# Substitutions in a minibinder against a halobacterial DUF2267 protein

The chemical problem on this target, a DUF2267 domain-containing protein from Halobacteria, is a helical surface where aromatic and methionine side chains lie among acids and arginines. A binder has to cover the greasy parts while accommodating the charges beside them.

Target sequence: MNFDEFTGEVQHRLELPGTGEAVRATRATMMTLGQRIPADNAEDLAASLPMEVKWYLTDAVDEHGERFDWSTFLDRVAEIEQADPADAAYHARVVVDLVRECVPESDFQQLRDQLPEDEDRGNWGKLFEVVDSGGWSEH

Starting binder, 65 residues: MSAGKKLKIMYFRYLENGGKFSDEELDEFLSLLKEAYSNGEISSEEVYKILQALESKHPDYFLKQ

Folding the sequences together gives this model.
Amino acid sequence: MNFDEFTGEVQHRLELPGTGEAVRATRATMMTLGQRIPADNAEDLAASLPMEVKWYLTDAVDEHGERFDWSTFLDRVAEIEQADPADAAYHARVVVDLVRECVPESDFQQLRDQLPEDEDRGNWGKLFEVVDSGGWSEH
Amino acid sequence: MSAGKKLKIMYFRYLENGGKFSDEELDEFLSLLKEAYSNGEISSEEVYKILQALESKHPDYFLKQ
Repeated sequence: MNFDEFTGEVQHRLELPGTGEAVRATRATMMTLGQRIPADNAEDLAASLPMEVKWYLTDAVDEHGERFDWSTFLDRVAEIEQADPADAAYHARVVVDLVRECVPESDFQQLRDQLPEDEDRGNWGKLFEVVDSGGWSEH
Repeated sequence: MSAGKKLKIMYFRYLENGGKFSDEELDEFLSLLKEAYSNGEISSEEVYKILQALESKHPDYFLKQ
């Protein structure tokens, strides 16, 4: 899948009015994930993604990743793409589900292993709500 | 800021704006692309992919080269 196909699918699934909004949602989600996860995990995940999506994910400079929770992730994504938090949350969930479709199952599981889902350990289960619903989400 | 970082910032904006560069912006971007490659900041495969995308969107600019 190339970048135009990836962002076109994001636009379609999110029912966004333009490709620019889909690109911003993709960048905000992937750059913020890149800040959170270790560089080696980001590189493994990125190996199966379009070059531009890989760049969003791996342009983070922190080798070990920064520790933050779902709430902080959402705040950063919303700020980067300039969207309301509820929209940003939905955007991130759909982008992550599309990433799951593009990458080997083992690489996606490694991503999940980095993001503790328990509410008192980061509450990262919120990111995977579309993944866990089988690609459908009721708003 | 390195040429590779400047290149990525400019390219990310380009992608978000629907792939629109003026001829002057293309001149600047291609200069950064050459510098980033010579510095080892991007691979030849990445350069090739970017050039293909630019040629597709800006055929008239590249016909003058």

The binder's first and third helices meet over the target's Trp55, with target Met51 and Tyr56 alongside. Binder Lys8 and Glu16 form salt bridges with target Asp59 and Arg27, respectively. All structures and outcomes here are computed predictions, untested by experiment. Each variant makes substitutions in the reference, the best binder so far.

1. Lysine 5 to glutamate, leucine 15 to phenylalanine and glutamate 16 to arginine, all in helix 1, are predicted to cost affinity. The binder shifts, Phe15 loses leucine's contact with target Phe3, and the bridge to target Arg27 disappears, plausibly because like charges now meet.

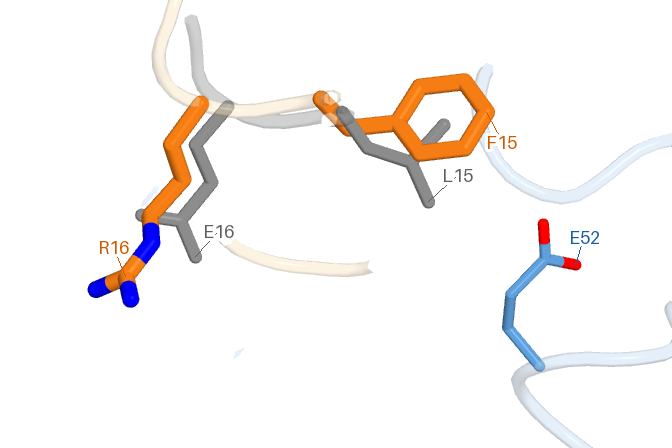
Glutamate 16 to arginine and leucine 15 to phenylalanine near target Glu52, with the old binder superposed on the new pose, old side chains gray, new ones orange and target residues blue. In every panel, a dashed line is a polar contact in that particular model; the description keeps to bonds found in a majority of the models.

2. Glutamate 16 to methionine, glutamate 46 to phenylalanine and lysine 49 to glutamate are expected to leave the binder far less able to bind. No reliable placement emerges. I suspect lost polar anchors: methionine cannot bridge to target Arg27, and phenylalanine cannot reproduce the hydrogen bond from binder Glu46, in helix 3, to target Trp55.

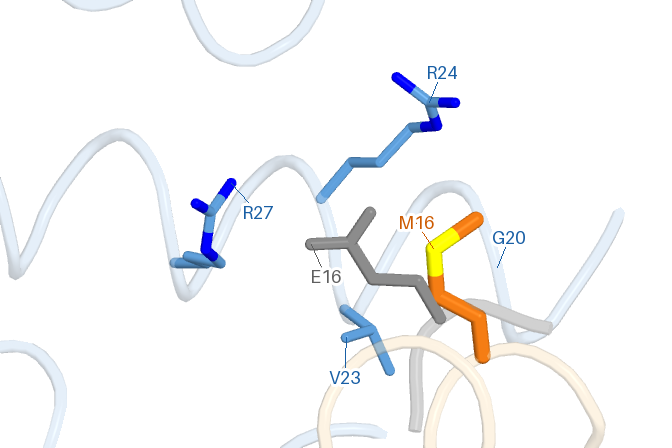
Glutamate 16 to methionine, with target Val23, Arg24 and Arg27.

3. I'd call phenylalanine 12 to valine, leucine 15 to asparagine and glutamate 46 to lysine a heavy loser for predicted binding. The complex is too uncertain to read, but valine probably cannot span target Arg27, Trp55 and Tyr56 as the ring does, and asparagine seems a poor partner for target Phe3.

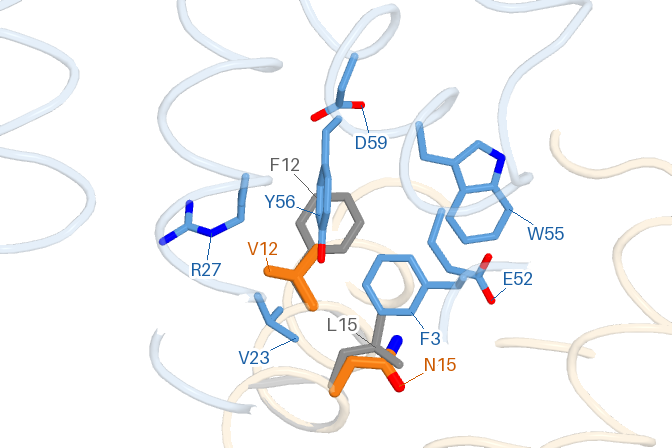
Phenylalanine 12 to valine and leucine 15 to asparagine, superposed on the earlier pose, with target Phe3, Arg27, Trp55 and Tyr56.

4. Relative to the reference, the variant with lysine 8 to methionine, phenylalanine 12 to glutamine and isoleucine 42 to valine is predicted to bind worse. Binder Met8 still lies against target Trp55 but cannot bridge to Asp59. Binder Gln12 hydrogen-bonds to target Tyr56 while leaving Trp55, apparently a poor exchange.

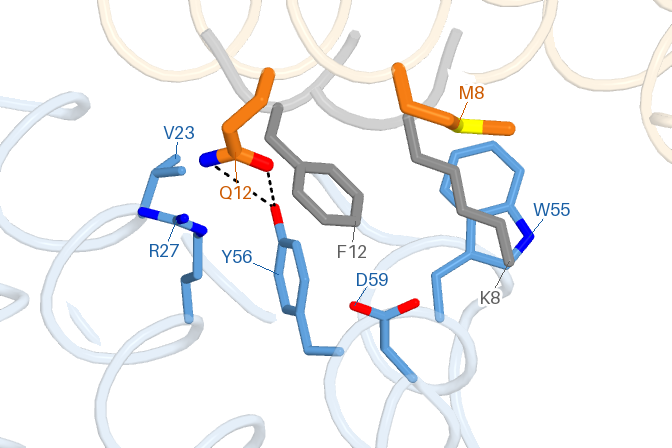
Phenylalanine 12 to glutamine and lysine 8 to methionine, with target Arg27, Trp55, Tyr56 and Asp59.

5. Phenylalanine 12 to tyrosine with lysine 49 to glutamine: a predicted improvement, and the new reference. Binder Tyr12 keeps the ring's contacts, reaches target Met31 and hydrogen-bonds to target Asp59. Binder Gln49 rests on target Met51 as lysine did. The added hydroxyl is an attractive explanation, though the substitutions arrive together.

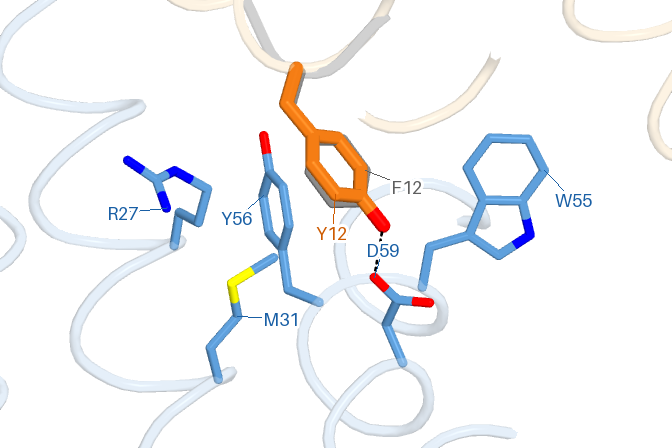
Phenylalanine 12 to tyrosine, with target Arg27, Met31, Trp55, Tyr56 and Asp59.

6. Glycine 18 to glutamate with isoleucine 50 to alanine is predicted to lose a great deal of affinity. In helix 3, binder Ile50 covers target Met51 and Trp55, whereas alanine only grazes Met51, probably leaving this hydrophobic patch underfilled. Binder Glu18, in a loop, just brushes target Thr19.

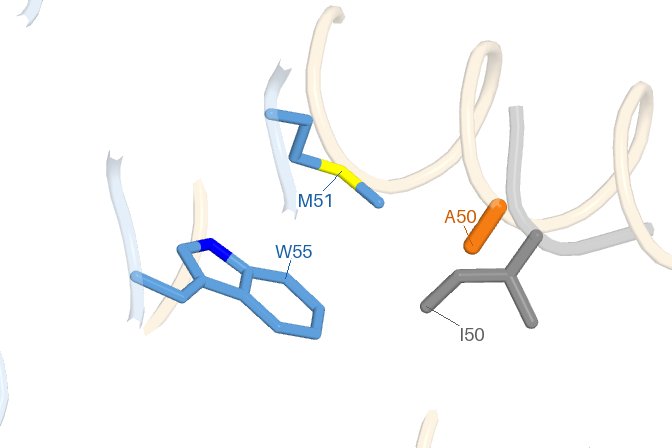
Isoleucine 50 to alanine, with target Met51 and Trp55.

7. Lysine 8 to arginine with glutamate 16 to asparagine is expected to leave the binder much less able to bind. Arginine preserves lysine's contacts, so suspicion falls on binder Asn16. Shorter and neutral, it gives up the bridge to target Arg27 and only skims target Val23 and Arg24.

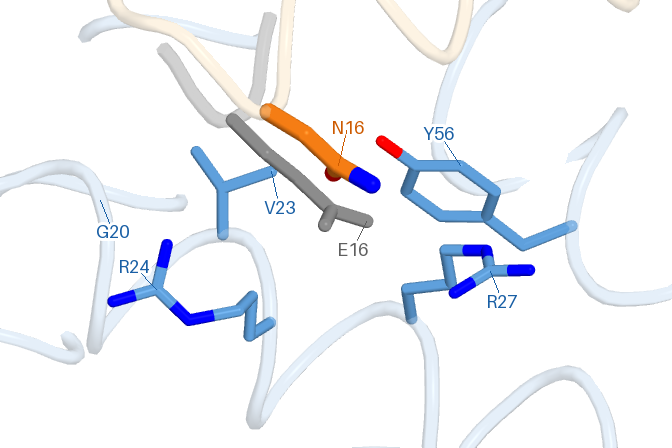
Glutamate 16 to asparagine, with target Val23, Arg24 and Arg27.

8. I'd call lysine 8 to leucine with tyrosine 11 to histidine a loser for modelled binding. Both still touch target Trp55, but position 8 loses its bridge to target Asp59, and position 11 its hydrogen bond to target Glu52. Binder Tyr12 also releases Asp59, and a new bridge to that acid from binder Lys5 apparently cannot compensate.

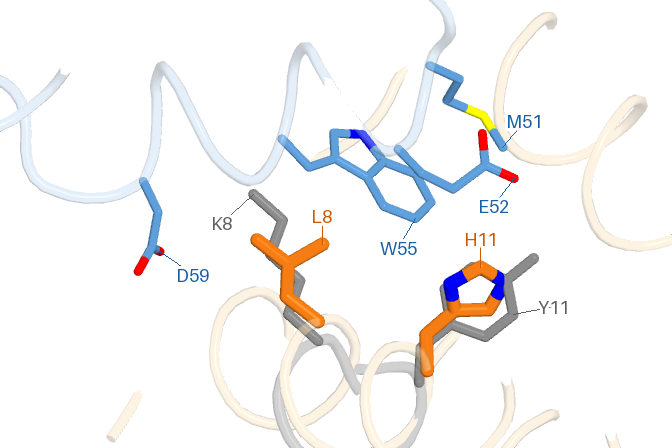
Tyrosine 11 to histidine and lysine 8 to leucine, with target Glu52, Trp55 and Asp59.

9. Against the reference, tyrosine 12 to arginine with glutamate 16 to aspartate is predicted to bind far worse. Without a trustworthy pose I can only infer why: arginine brings positive charge near target Arg27, while aspartate shortens the acid that pairs with it.

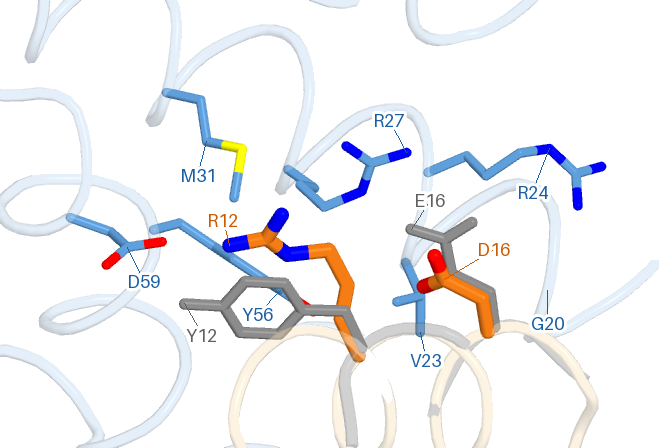
Tyrosine 12 to arginine and glutamate 16 to aspartate, superposed on the earlier pose, with target Arg24, Arg27, Tyr56 and Asp59.

10. Glycine 18 to glutamate, alanine 53 to arginine and lysine 57 to histidine: a computed improvement, and all three enter the reference. Where alanine made no lasting contact, binder Arg53 reaches from helix 3 to form salt bridges with target Asp4 and Glu52. That is the likeliest cause, though not isolated, since binder Glu18 only grazes the target and His57 has no stable partner.

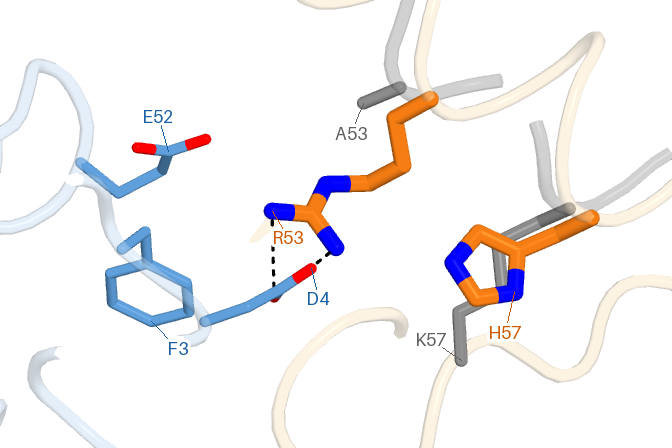
Alanine 53 to arginine and lysine 57 to histidine, with target Phe3, Asp4 and Glu52.

11. Isoleucine 42 to leucine with isoleucine 50 to alanine is predicted to lower affinity sharply. Leucine keeps the binder loop's contact with target Trp55, but Ala50 again abandons that ring and scarcely reaches target Met51. Binder Arg53 also loses target Glu52. The repetition suggests position 50 needs bulk.

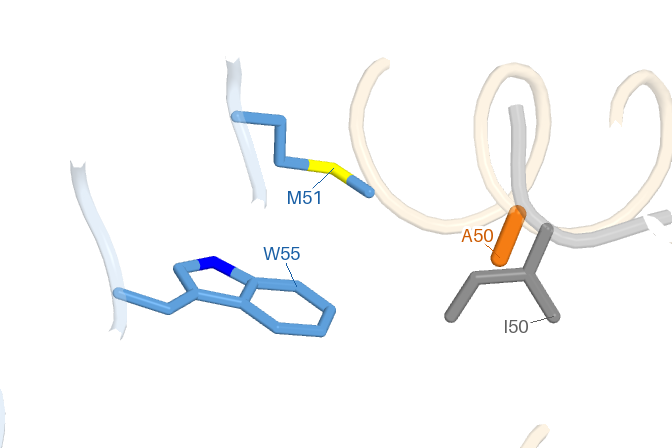
Isoleucine 50 to alanine beside target Met51 and Trp55.

12. Tyrosine 12 to phenylalanine with glutamate 46 to glutamine is expected to weaken binding. Most packing survives, but position 12 loses target Met31 and its hydrogen bond to Asp59, while position 46 loses its hydrogen bond to target Trp55. Similar shape alone seems insufficient.

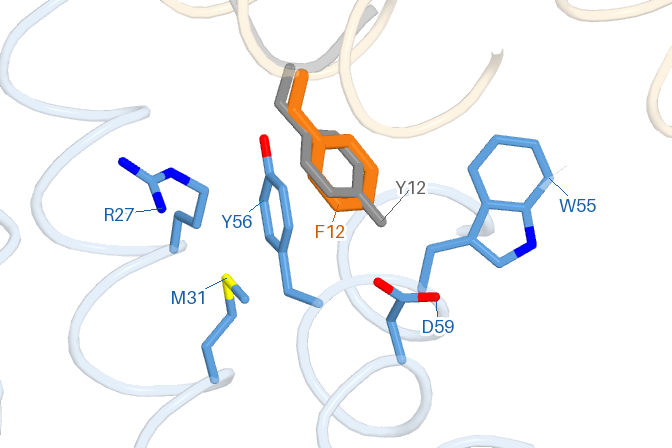
Tyrosine 12 to phenylalanine, with target Met31, Trp55, Tyr56 and Asp59.

13. I'd call leucine 15 to arginine, isoleucine 42 to tyrosine and glutamate 46 to lysine a large predicted loss. The binder cannot be placed with confidence. Possibly a charge suits target Phe3 poorly, and lysine cannot accept the hydrogen bond from target Trp55.

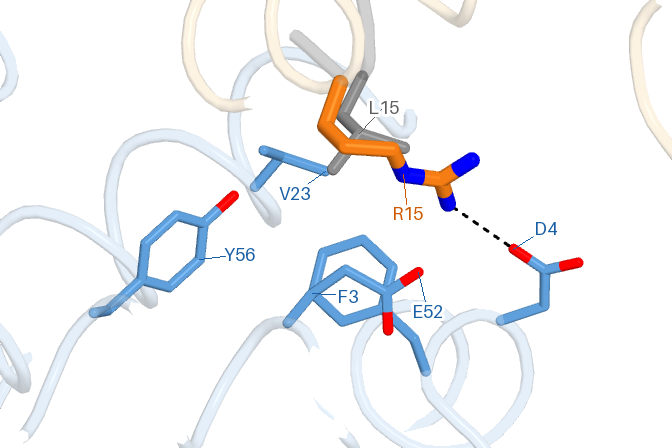
Leucine 15 to arginine, with target Phe3, Asp4 and Glu52.

14. Relative to the reference, tyrosine 12 to phenylalanine with isoleucine 50 to alanine is modelled to bind worse. The hydrogen bond to target Asp59 goes, and binder positions 42 and 50 both leave target Trp55. The contacts do not clearly explain why the loss is milder than in the earlier Ala50 variants.

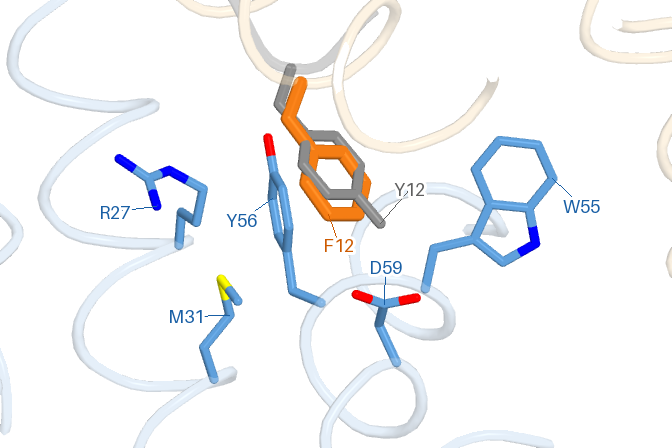
Tyrosine 12 to phenylalanine among target Arg27, Trp55, Tyr56 and Asp59.

15. Lysine 8 to methionine with glutamate 18 to leucine: a predicted impairment. Binder position 18 remains peripheral, while Met8 forfeits the bridge to target Asp59 and binder Ile42 slips off target Trp55. Binder Lys5 again takes up Asp59, which suggests the charge serves better from position 8.

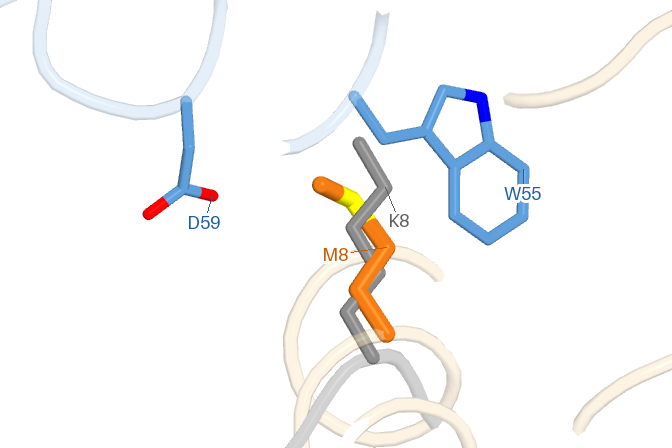
Lysine 8 to methionine, with target Trp55 and Asp59.

16. Tyrosine 12 to phenylalanine, isoleucine 50 to alanine and glutamate 55 to lysine are predicted to reduce affinity. The binder's position 55 has no lasting target contact either way. As in variant 14, the likely costs are the missing hydrogen bond to target Asp59 and thinner cover over target Met51 and Trp55.

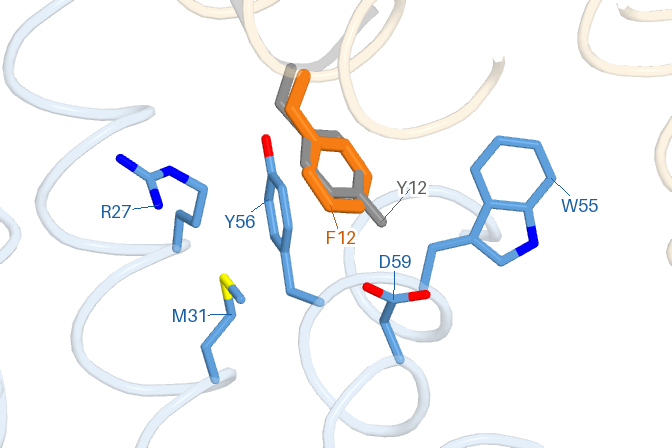
Tyrosine 12 to phenylalanine beside target Arg27, Met31, Trp55 and Asp59.

17. Tyrosine 12 to glutamate with glutamate 46 to aspartate is expected to leave the binder far less able to bind. Binder Asp46 keeps glutamate's contacts, which points toward position 12. There, a new bridge to target Arg27 replaces all the ring's packing and its hydrogen bond, apparently too high a price.

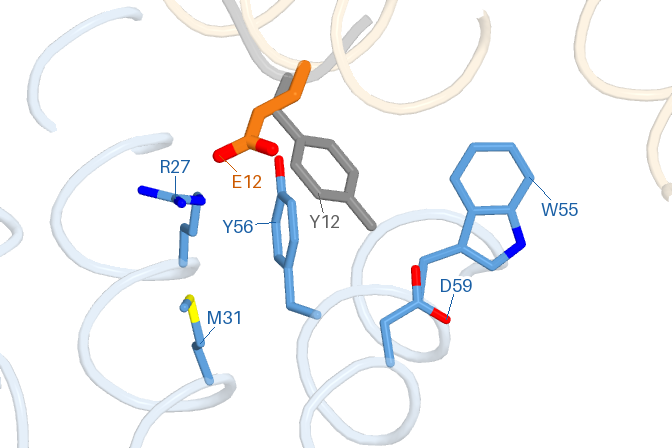
Tyrosine 12 to glutamate, with target Arg27, Met31, Trp55, Tyr56 and Asp59.

18. I'd call glutamate 46 to serine with glutamine 49 to histidine about neutral for predicted binding, so the reference stays. Binder Ser46 touches target Trp55 but loses the hydrogen bond and the contact with target Met51. Binder His49 gains a hydrogen bond to target Glu52 as binder Arg53 loses its bridge there. These changes may offset one another.

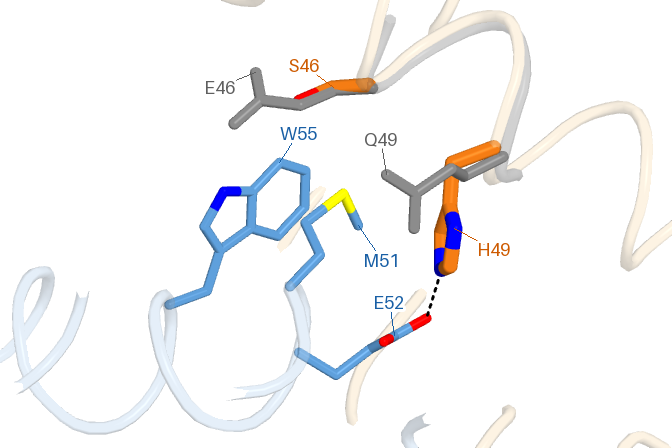
Glutamate 46 to serine and glutamine 49 to histidine, with target Met51, Glu52 and Trp55.

The best design is variant 10, predicted to bind far better than the start, with a confidently modelled interface. It carries Tyr12 and Gln49 from variant 5, plus Glu18, Arg53 and His57.

Final sequence: MSAGKKLKIMYYRYLENEGKFSDEELDEFLSLLKEAYSNGEISSEEVYQILQRLESHHPDYFLKQ

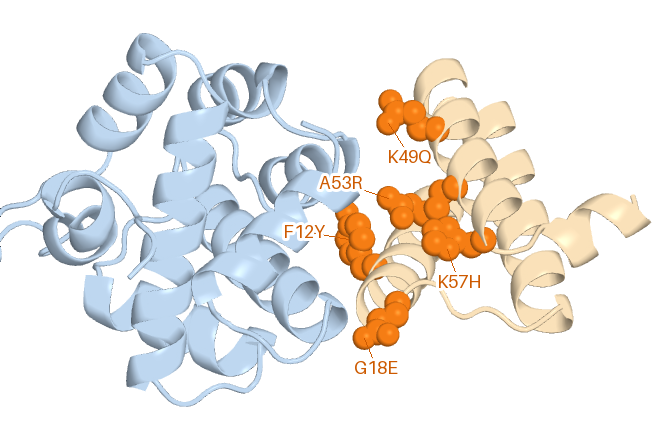
The whole final complex, with the target pale blue, the binder pale orange and side chains that differ from the start as orange spheres.

The predictions favor a binder that covers the target's Met51 and Trp55 and pairs the surrounding charges, though each assignment is inferred from combined substitutions. On helix 1, they favor tyrosine at 12, whose ring spans target Arg27, Met31, Trp55 and Tyr56 while its hydroxyl reaches Asp59. Around it, binder Lys8 pairs with target Asp59, Tyr11 hydrogen-bonds to target Glu52, Leu15 covers target Phe3, and Glu16 pairs with target Arg27.

On helix 3, they favor hydrophobic bulk such as isoleucine at 50, supported by Ile42 in the loop, and arginine at 53 facing target Asp4 and Glu52. Binder Glu46 suits target Trp55, although serine is tolerated alongside histidine at 49. The changes to avoid in the binder are removing the ring at 12, shrinking 50 to alanine, neutralizing 8 or 16, putting polar residues at 15, and placing positive charge at 16 or 46.